The starting design was a 124-residue nanobody that sat against a Chloroflexota protein annotated as a mycothiol-dependent maleylpyruvate isomerase metal-binding domain-containing protein. All structures and effects described here were computed, and real binding may differ.

Target sequence: MSDRNELIERLESTVDSGLGYFLGPGRSSDVKIGDWGVWEVLCHMVYWHQATVSGVEAVAAGAGPYLIDGETDEVNDRFIASMAGRSSDELAEEIRGLQSKLSSAVRQMSDPAATVFIRQSGASASALDRVEQITRHWQSHVDELASAG

Starting nanobody: EVQLVESGGGLVQPGGSLRLSCAASGRISSTANKGWYRQAPGKGRELVAGISGRGGNTGYADSVKGRFTISRDNAKNTLYLQMNSLRPEDTAVYYCAFWEQNYYNPPRPYTWYWGQGTLVTVSS

Folding the sequences together gives this model.
Amino acid sequence: MSDRNELIERLESTVDSGLGYFLGPGRSSDVKIGDWGVWEVLCHMVYWHQATVSGVEAVAAGAGPYLIDGETDEVNDRFIASMAGRSSDELAEEIRGLQSKLSSAVRQMSDPAATVFIRQSGASASALDRVEQITRHWQSHVDELASAG
Amino acid sequence: EVQLVESGGGLVQPGGSLRLSCAASGRISSTANKGWYRQAPGKGRELVAGISGRGGNTGYADSVKGRFTISRDNAKNTLYLQMNSLRPEDTAVYYCAFWEQNYYNPPRPYTWYWGQGTLVTVSS
């Protein structure tokens, strides 16, 4: 179906372009969004990919979706803390690996409309919903960081 | 070894209520998600409700929001589904499930458990 493949390719292009920022001008930027600098935002991008891959792969294997467990801000802070000591290059390589897994898993899903993710609010998202959400998330954060600098 | 046993299914009139229980035996991670799925004849399994491990965040399929409530009793290792205002389209075999979600890189193998199912029939 052209929409599944088109959505995945749009995300892949967006991630590649966004990593260009983080590995280029973002390296020397001291911009902050709230308490987060550029490195923390990149860690947060890893989390969105990792959580989504986890949900998609689990559902494809016959298990359940990824559920946010606890308060969103606390989950974000714990994840960022768990990335301590990793360079932007290491985080970028992590994201590339996760993007490859996500693209493959979504292309192979028999039911890409199945729920793979549930937010703290209880809002559910399909694999295709998550692909679109992650795409907008990358665009929004990169635009925000680049415009503030 | 983890075993999940559902109970509480049966025949009920439209508008009625049922309470499903899922008793778990064996060791289950405190971070495991818990949920109820259902499968109507000729359809795939669909998530009805889920509850996260530590935080207890809940989510529901749109078709059951406001009518069904998932809850748990960690001391009894039991999961519940309170089903109110039942409709004929809720007729299905209901399964409880426990599953871990992968936080690590490289990912750990996914671990999940399913019960045998309990039939709910809502007569029309």

Residues are numbered sequentially along each chain, without an antibody numbering scheme. The nanobody lay along the target loop running from A61 to G70. Its CDR2 met the end around target D69, while N33 in CDR1 rested on target L67. CDR3 covered target A61 through L67 and reached the helical residues S54, E57, A58 and E94. Each candidate carried one mutation in the nanobody and was compared with the working design, the best one up to that point.

The first candidate was G56S, at a CDR2 glycine that only grazed target D69. In the model, this mutation appeared to leave the binder better at binding the target. The serine hydrogen-bonded to target D69 and the backbone of G70. Nearby, binder R54 gained a salt bridge to target E74, and binder N57 traded a backbone partner, target G70, for I118. A small hydroxyl probably suited this polar edge, though the surrounding rearrangement may also have helped. G56S entered the working design.

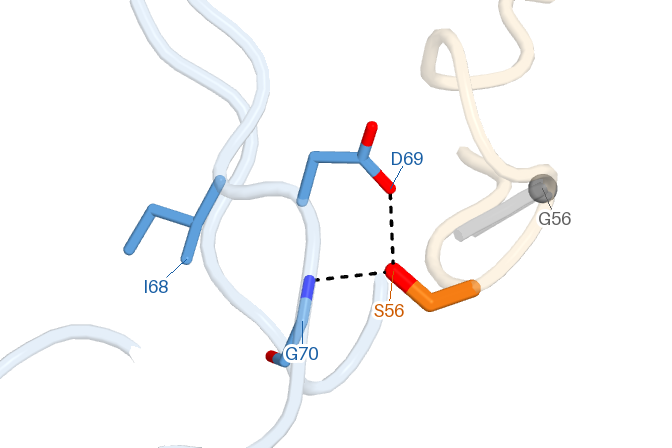
G56S beside target I68, D69 and G70, with the old side chain gray, the new one orange and target residues blue. Dashes in these pictures mark polar contacts in a single prediction; the discussion ignores those that don't recur across predictions.

S52D changed a CDR2 serine that lay against target L67 and D69 and hydrogen-bonded to the latter. Compared with the working design, this candidate ranked far lower for predicted binding. The model could not place it with confidence. A likely cause was the new negative charge right beside that of target D69.

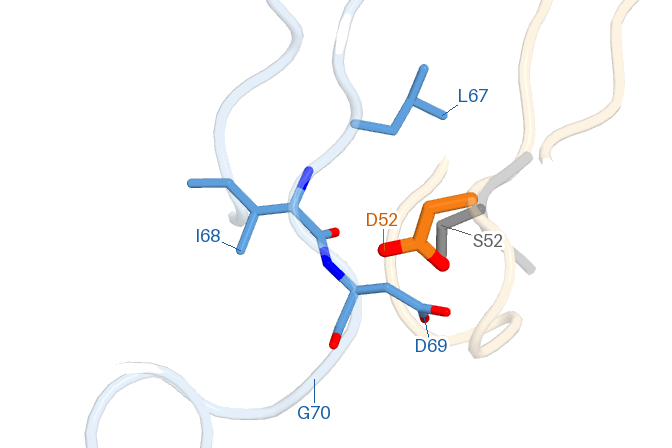
S52D laid onto the earlier pose, with target L67, I68, D69 and G70.

R108F replaced a CDR3 arginine that had only slight contact with target E57. With it, the binder was predicted to hold the target far more loosely. The phenylalanine found no stable partner, although binder Y104 now touched target F79. The contacts did not explain so large a loss; perhaps the arginine had offered a favorable charge near E57 or supported the shape of CDR3.

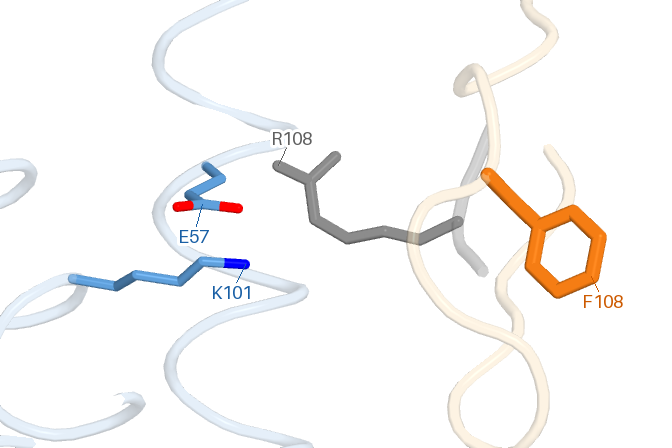
R108F with target E57 and K101.

N57Y altered a CDR2 asparagine that hydrogen-bonded to the backbone of target I68, I118 and R119. In the model, the mutation left the binder much worse at binding. The tyrosine lay against target L67, I118, R119, Q120 and G122, but those hydrogen bonds were gone, as was the salt bridge from binder R54. Broad contact apparently could not replace a compact amide, which can both donate to and accept from a backbone.

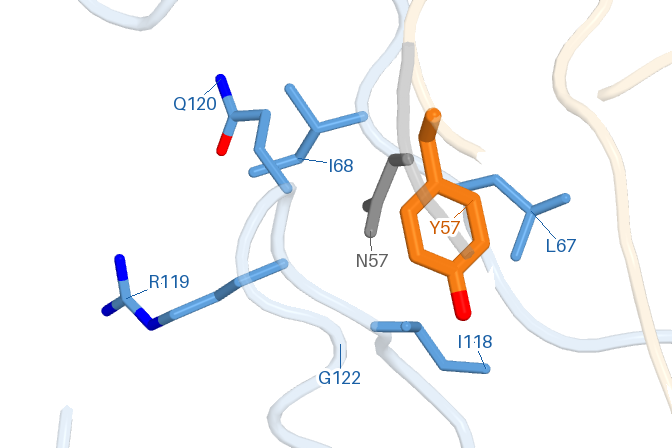
N57Y among target L67, I68, I118, R119, Q120 and G122.

I51P put proline in place of a CDR2 isoleucine that scarcely reached target L67. Against the working design, it ranked far lower for predicted binding. No reliable pose emerged. Proline lacks a backbone NH and restricts the chain, so it may have distorted the strand leading into the CDR2 contacts.

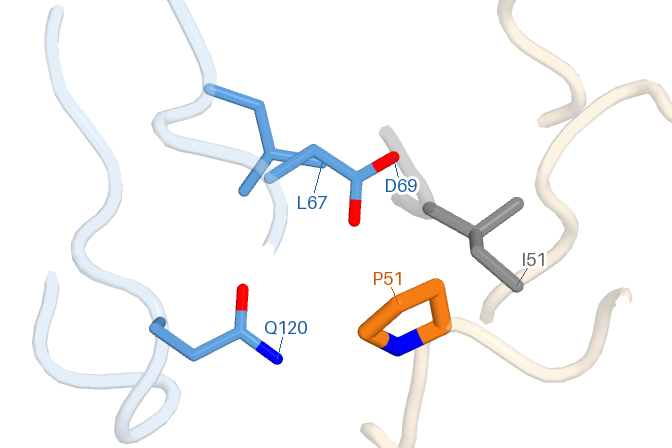
I51P with target L67, D69 and Q120.

N57F returned to the asparagine that linked the backbone of target I68, I118 and R119. This candidate was expected to bind far more weakly. The ring touched target L67, I118, Q120 and G122 without making hydrogen bonds. Binder R54 again lost its salt bridge, and binder Y103 left target Y66. Since both aromatics fared alike, the trouble was probably their bulk and the missing amide, whether or not the ring had a hydroxyl.

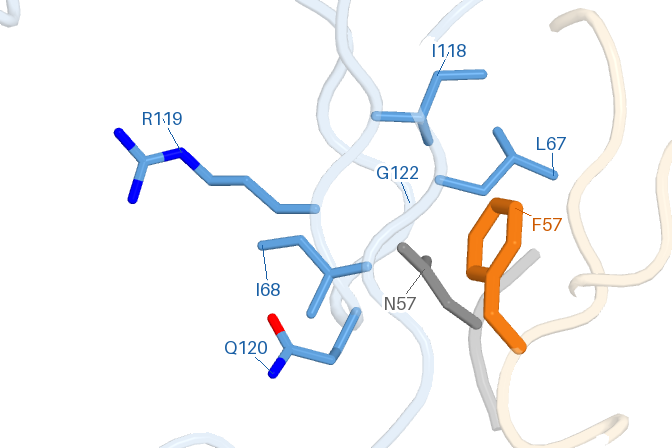
N57F among target L67, I68, I118, R119, Q120 and G122.

W99I changed the CDR3 tryptophan that covered target G64, P65 and L67 and hydrogen-bonded to the backbone of G64 and P65. The modelled binder appeared much worse at binding, and its position on the target became uncertain. Isoleucine is hydrophobic but has neither a flat ring nor a side-chain donor, and this stretch of loop probably needed both.

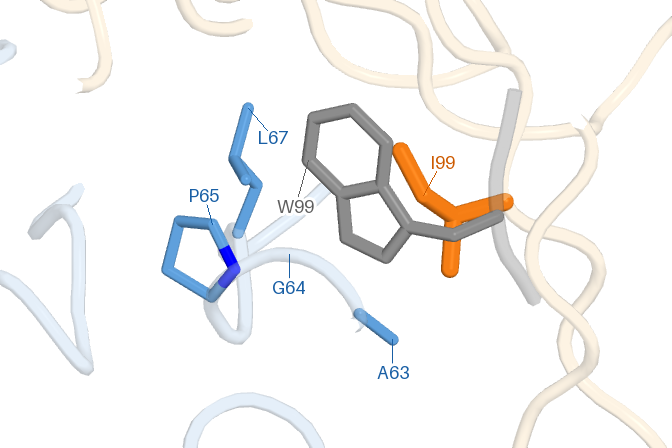
W99I laid onto the earlier pose, with target A63, G64, P65 and L67.

N33M lengthened the CDR1 residue that rested on target L67. Set beside the working design, it ranked far lower for predicted binding. Again the model gave no dependable pose. Methionine might seem a natural partner for leucine, but the space may have favored a short, polar side chain.

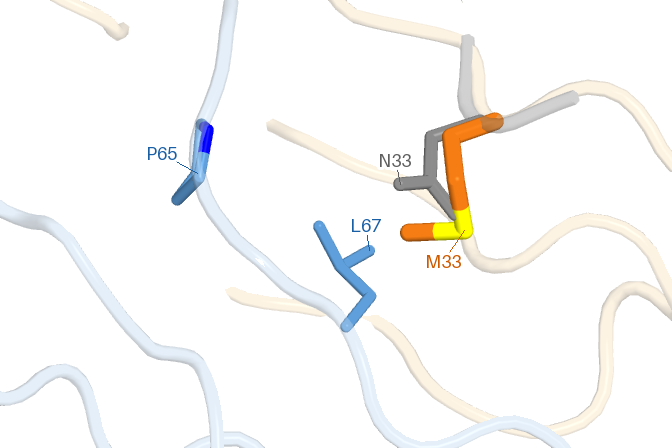
N33M laid onto the earlier pose, with target P65 and L67.

W112A removed a large CDR3 ring that leaned on target A61 and A63. With this mutation, the binder was predicted to hold the target more tightly. The alanine kept contact with target A63, while binder W99 also reached A63 and binder Y110 took over A61. Removing bulk plausibly let these neighbors settle closer to the loop. W112A joined G56S in the working design.

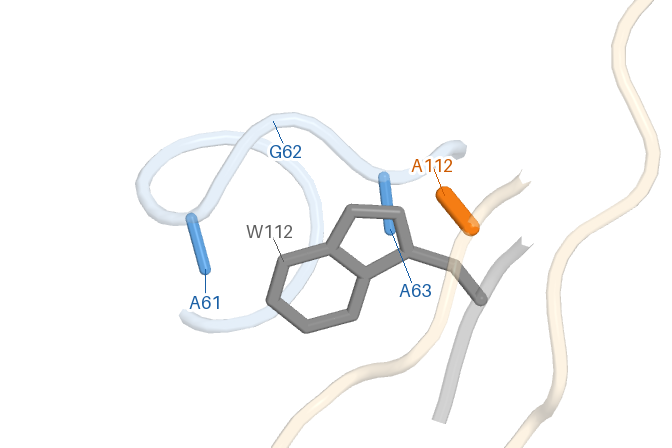
W112A beside target A61, G62 and A63.

G50E added a charged side chain at a CDR2 glycine that lay just within reach of target L67. In the model, it left the binder far worse at binding. The glutamate pressed on target G64, P65 and L67. Binder Y37 gained contacts, but binder N33 left target L67, binder L47 left target T115, and binder W99 lost its bond to target G64. The carboxylate probably crowded a largely nonpolar patch that offered it no countercharge.

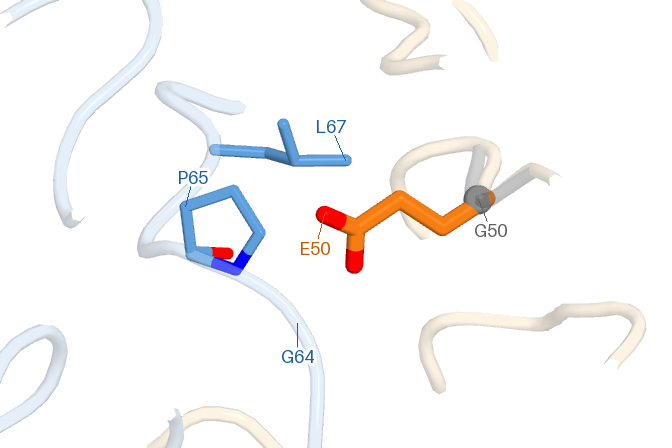
G50E with target G64, P65 and L67, the old binder laid onto the new pose.

W99Y tried another ring in place of the tryptophan, which now lay over target A63, G64 and P65 and bonded to the backbone of the latter two. It ranked below the working design for predicted binding. Tyrosine retained the packing and the bond to target P65 but lost the one to G64. The loss was milder than with isoleucine, suggesting that an aromatic donor did part of the job and tryptophan fitted best.

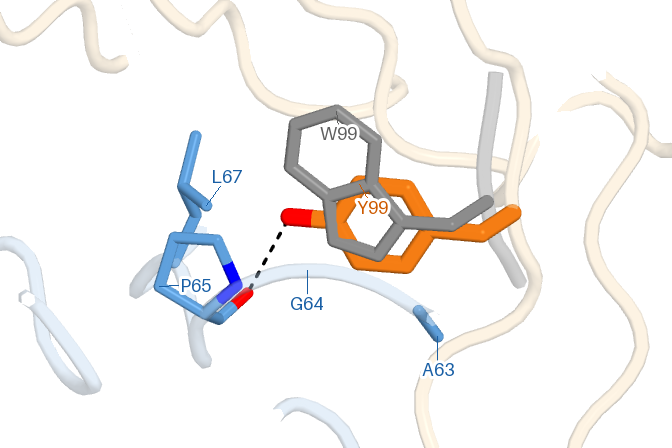
W99Y with target A63, G64, P65 and L67.

N33K placed a positive charge at the CDR1 position touching target L67. The resulting binder was expected to bind far more loosely. Lysine kept that contact and even formed a salt bridge with target D69, but binder Y110 lost its hydrogen bond to target E57. As with methionine, a long side chain may have disturbed the fit, at a cost the charge pair could not repay.

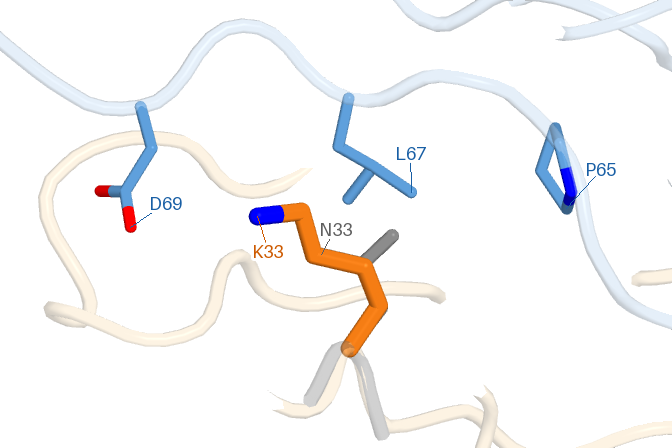
N33K with target P65, L67 and D69.

G59V enlarged a CDR2 glycine that skimmed target I118 and G122. In the model, the mutation appeared to make binding worse. Valine packed against target I118, but two framework contacts disappeared: binder L47 with target T115, and binder W114 with the backbone of target G62. The branched side chain may have nudged the nanobody out of position.

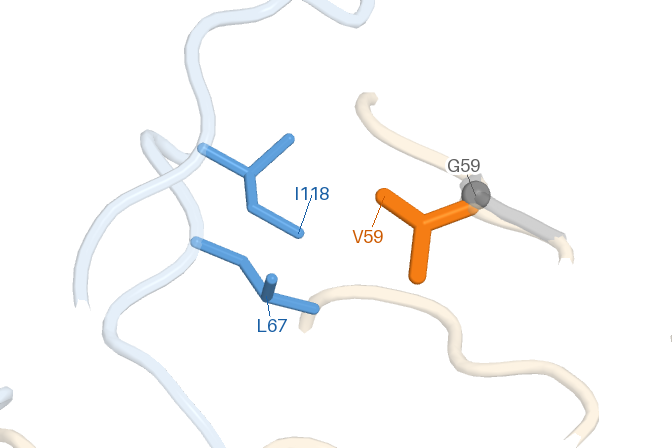
G59V with target L67 and I118, the old binder laid onto the new pose.

Q101Y replaced a CDR3 glutamine that lay on target Y66 and hydrogen-bonded to the backbone of L67. Measured against the working design in the model, it ranked far lower for binding. Tyrosine spread across target S54, A58, P65 and Y66 and bonded to the backbone of G64 and P65. However, the bond to target L67 vanished, along with that between binder Y110 and target E57. The ring probably disrupted a better-placed set of polar contacts.

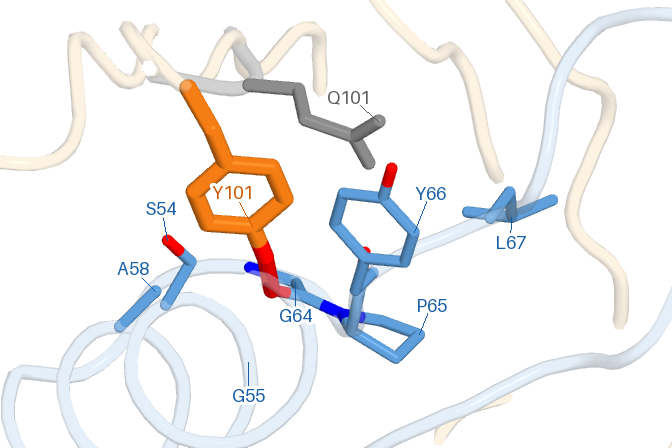
Q101Y among target S54, A58, G64, P65, Y66 and L67.

G55D changed a CDR2 glycine at the fringe of target D69. This candidate was predicted to bind more loosely. The aspartate touched target D69 and G70 and bonded to D69 through its own backbone, while binder G53 lost its bond to D69 and binder N57 its bond to target I118. Repulsion between the acids, or loss of glycine's flexibility in the turn, could have been responsible.

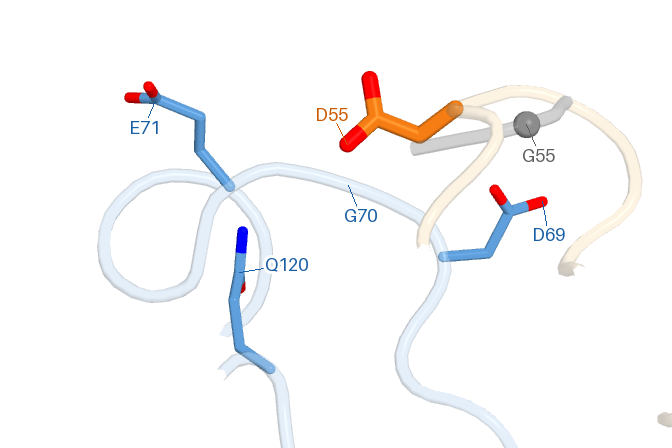
G55D with target D69, G70, E71 and Q120.

N33V set a short hydrophobic residue at the CDR1 contact with target L67. The modelled binder came out worse at binding. Valine still touched L67, and binder Q101 now packed there too, so the contacts did not explain the decline. It was milder than with methionine or lysine, consistent with limited room and some preference for asparagine's shape or polarity.

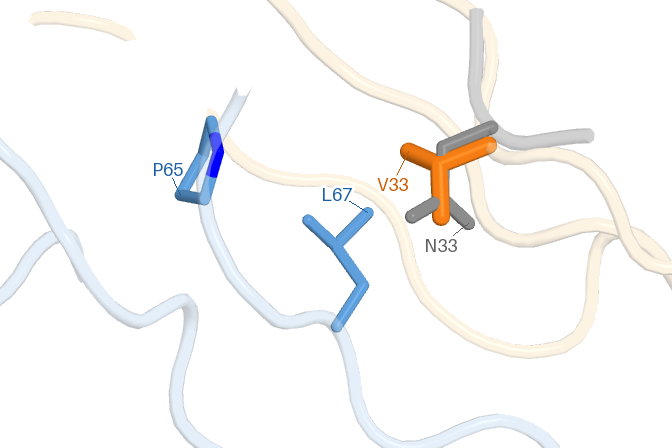
N33V with target P65 and L67.

S52A removed the hydroxyl from the CDR2 serine that touched target L67 and hydrogen-bonded to D69. It ranked about equally with the working design for predicted binding. Alanine kept the packing on both residues, though the bonds from binder positions 52, 53 and 56 to target D69 were lost, as was that from binder S56 to target G70. Those bonds were apparently not essential here, which cautions against crediting the earlier G56S gain to them alone. Together with S52D, this suggested that position 52 needed mainly to be small and uncharged. The serine was retained.

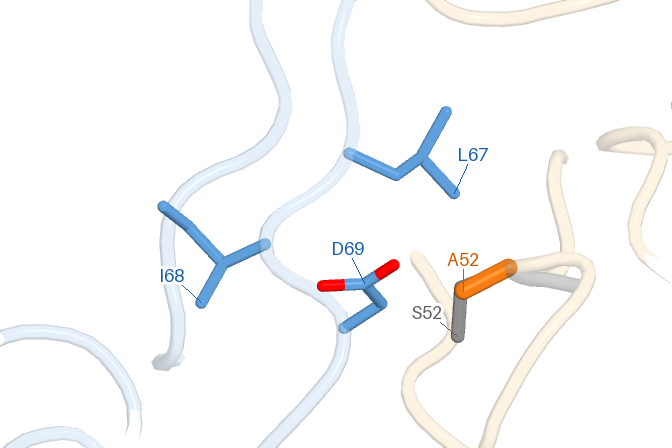
S52A with target L67, I68 and D69.

The best design overall carried G56S and W112A. It ranked far above the starting nanobody for predicted binding, and its interface was modelled with confidence.

Final sequence: EVQLVESGGGLVQPGGSLRLSCAASGRISSTANKGWYRQAPGKGRELVAGISGRGSNTGYADSVKGRFTISRDNAKNTLYLQMNSLRPEDTAVYYCAFWEQNYYNPPRPYTAYWGQGTLVTVSS

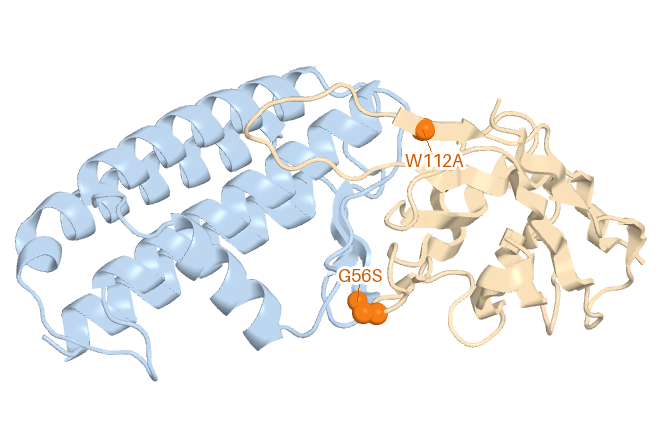
The final complex, with the target pale blue, the binder pale orange and the side chains that differ from the start as orange spheres.

For this target, the predictions favor a binder that fits closely along the A61–G70 loop and satisfies its exposed backbone. Three binder residues appear central: tryptophan at 99 over target A63–P65, glutamine at 101 beside target Y66 and L67, and asparagine at 57 linking target I68, I118 and R119. Binder Y103 and Y110, which were never varied, add aromatic contacts with target Y66 and the helix bearing E57.

Around these, the model prefers small binder side chains: asparagine at 33, serine or alanine at 52, serine at 56, alanine at 112, and glycine at 50, 55 and 59. It also favors keeping I51 and R108, although both hardly touch the target. The predictions argue against acids near target D69 or L67, long side chains at binder position 33, rings at 57 or 101, and proline at 51. Extra contacts generally brought no predicted benefit when they displaced the existing fit.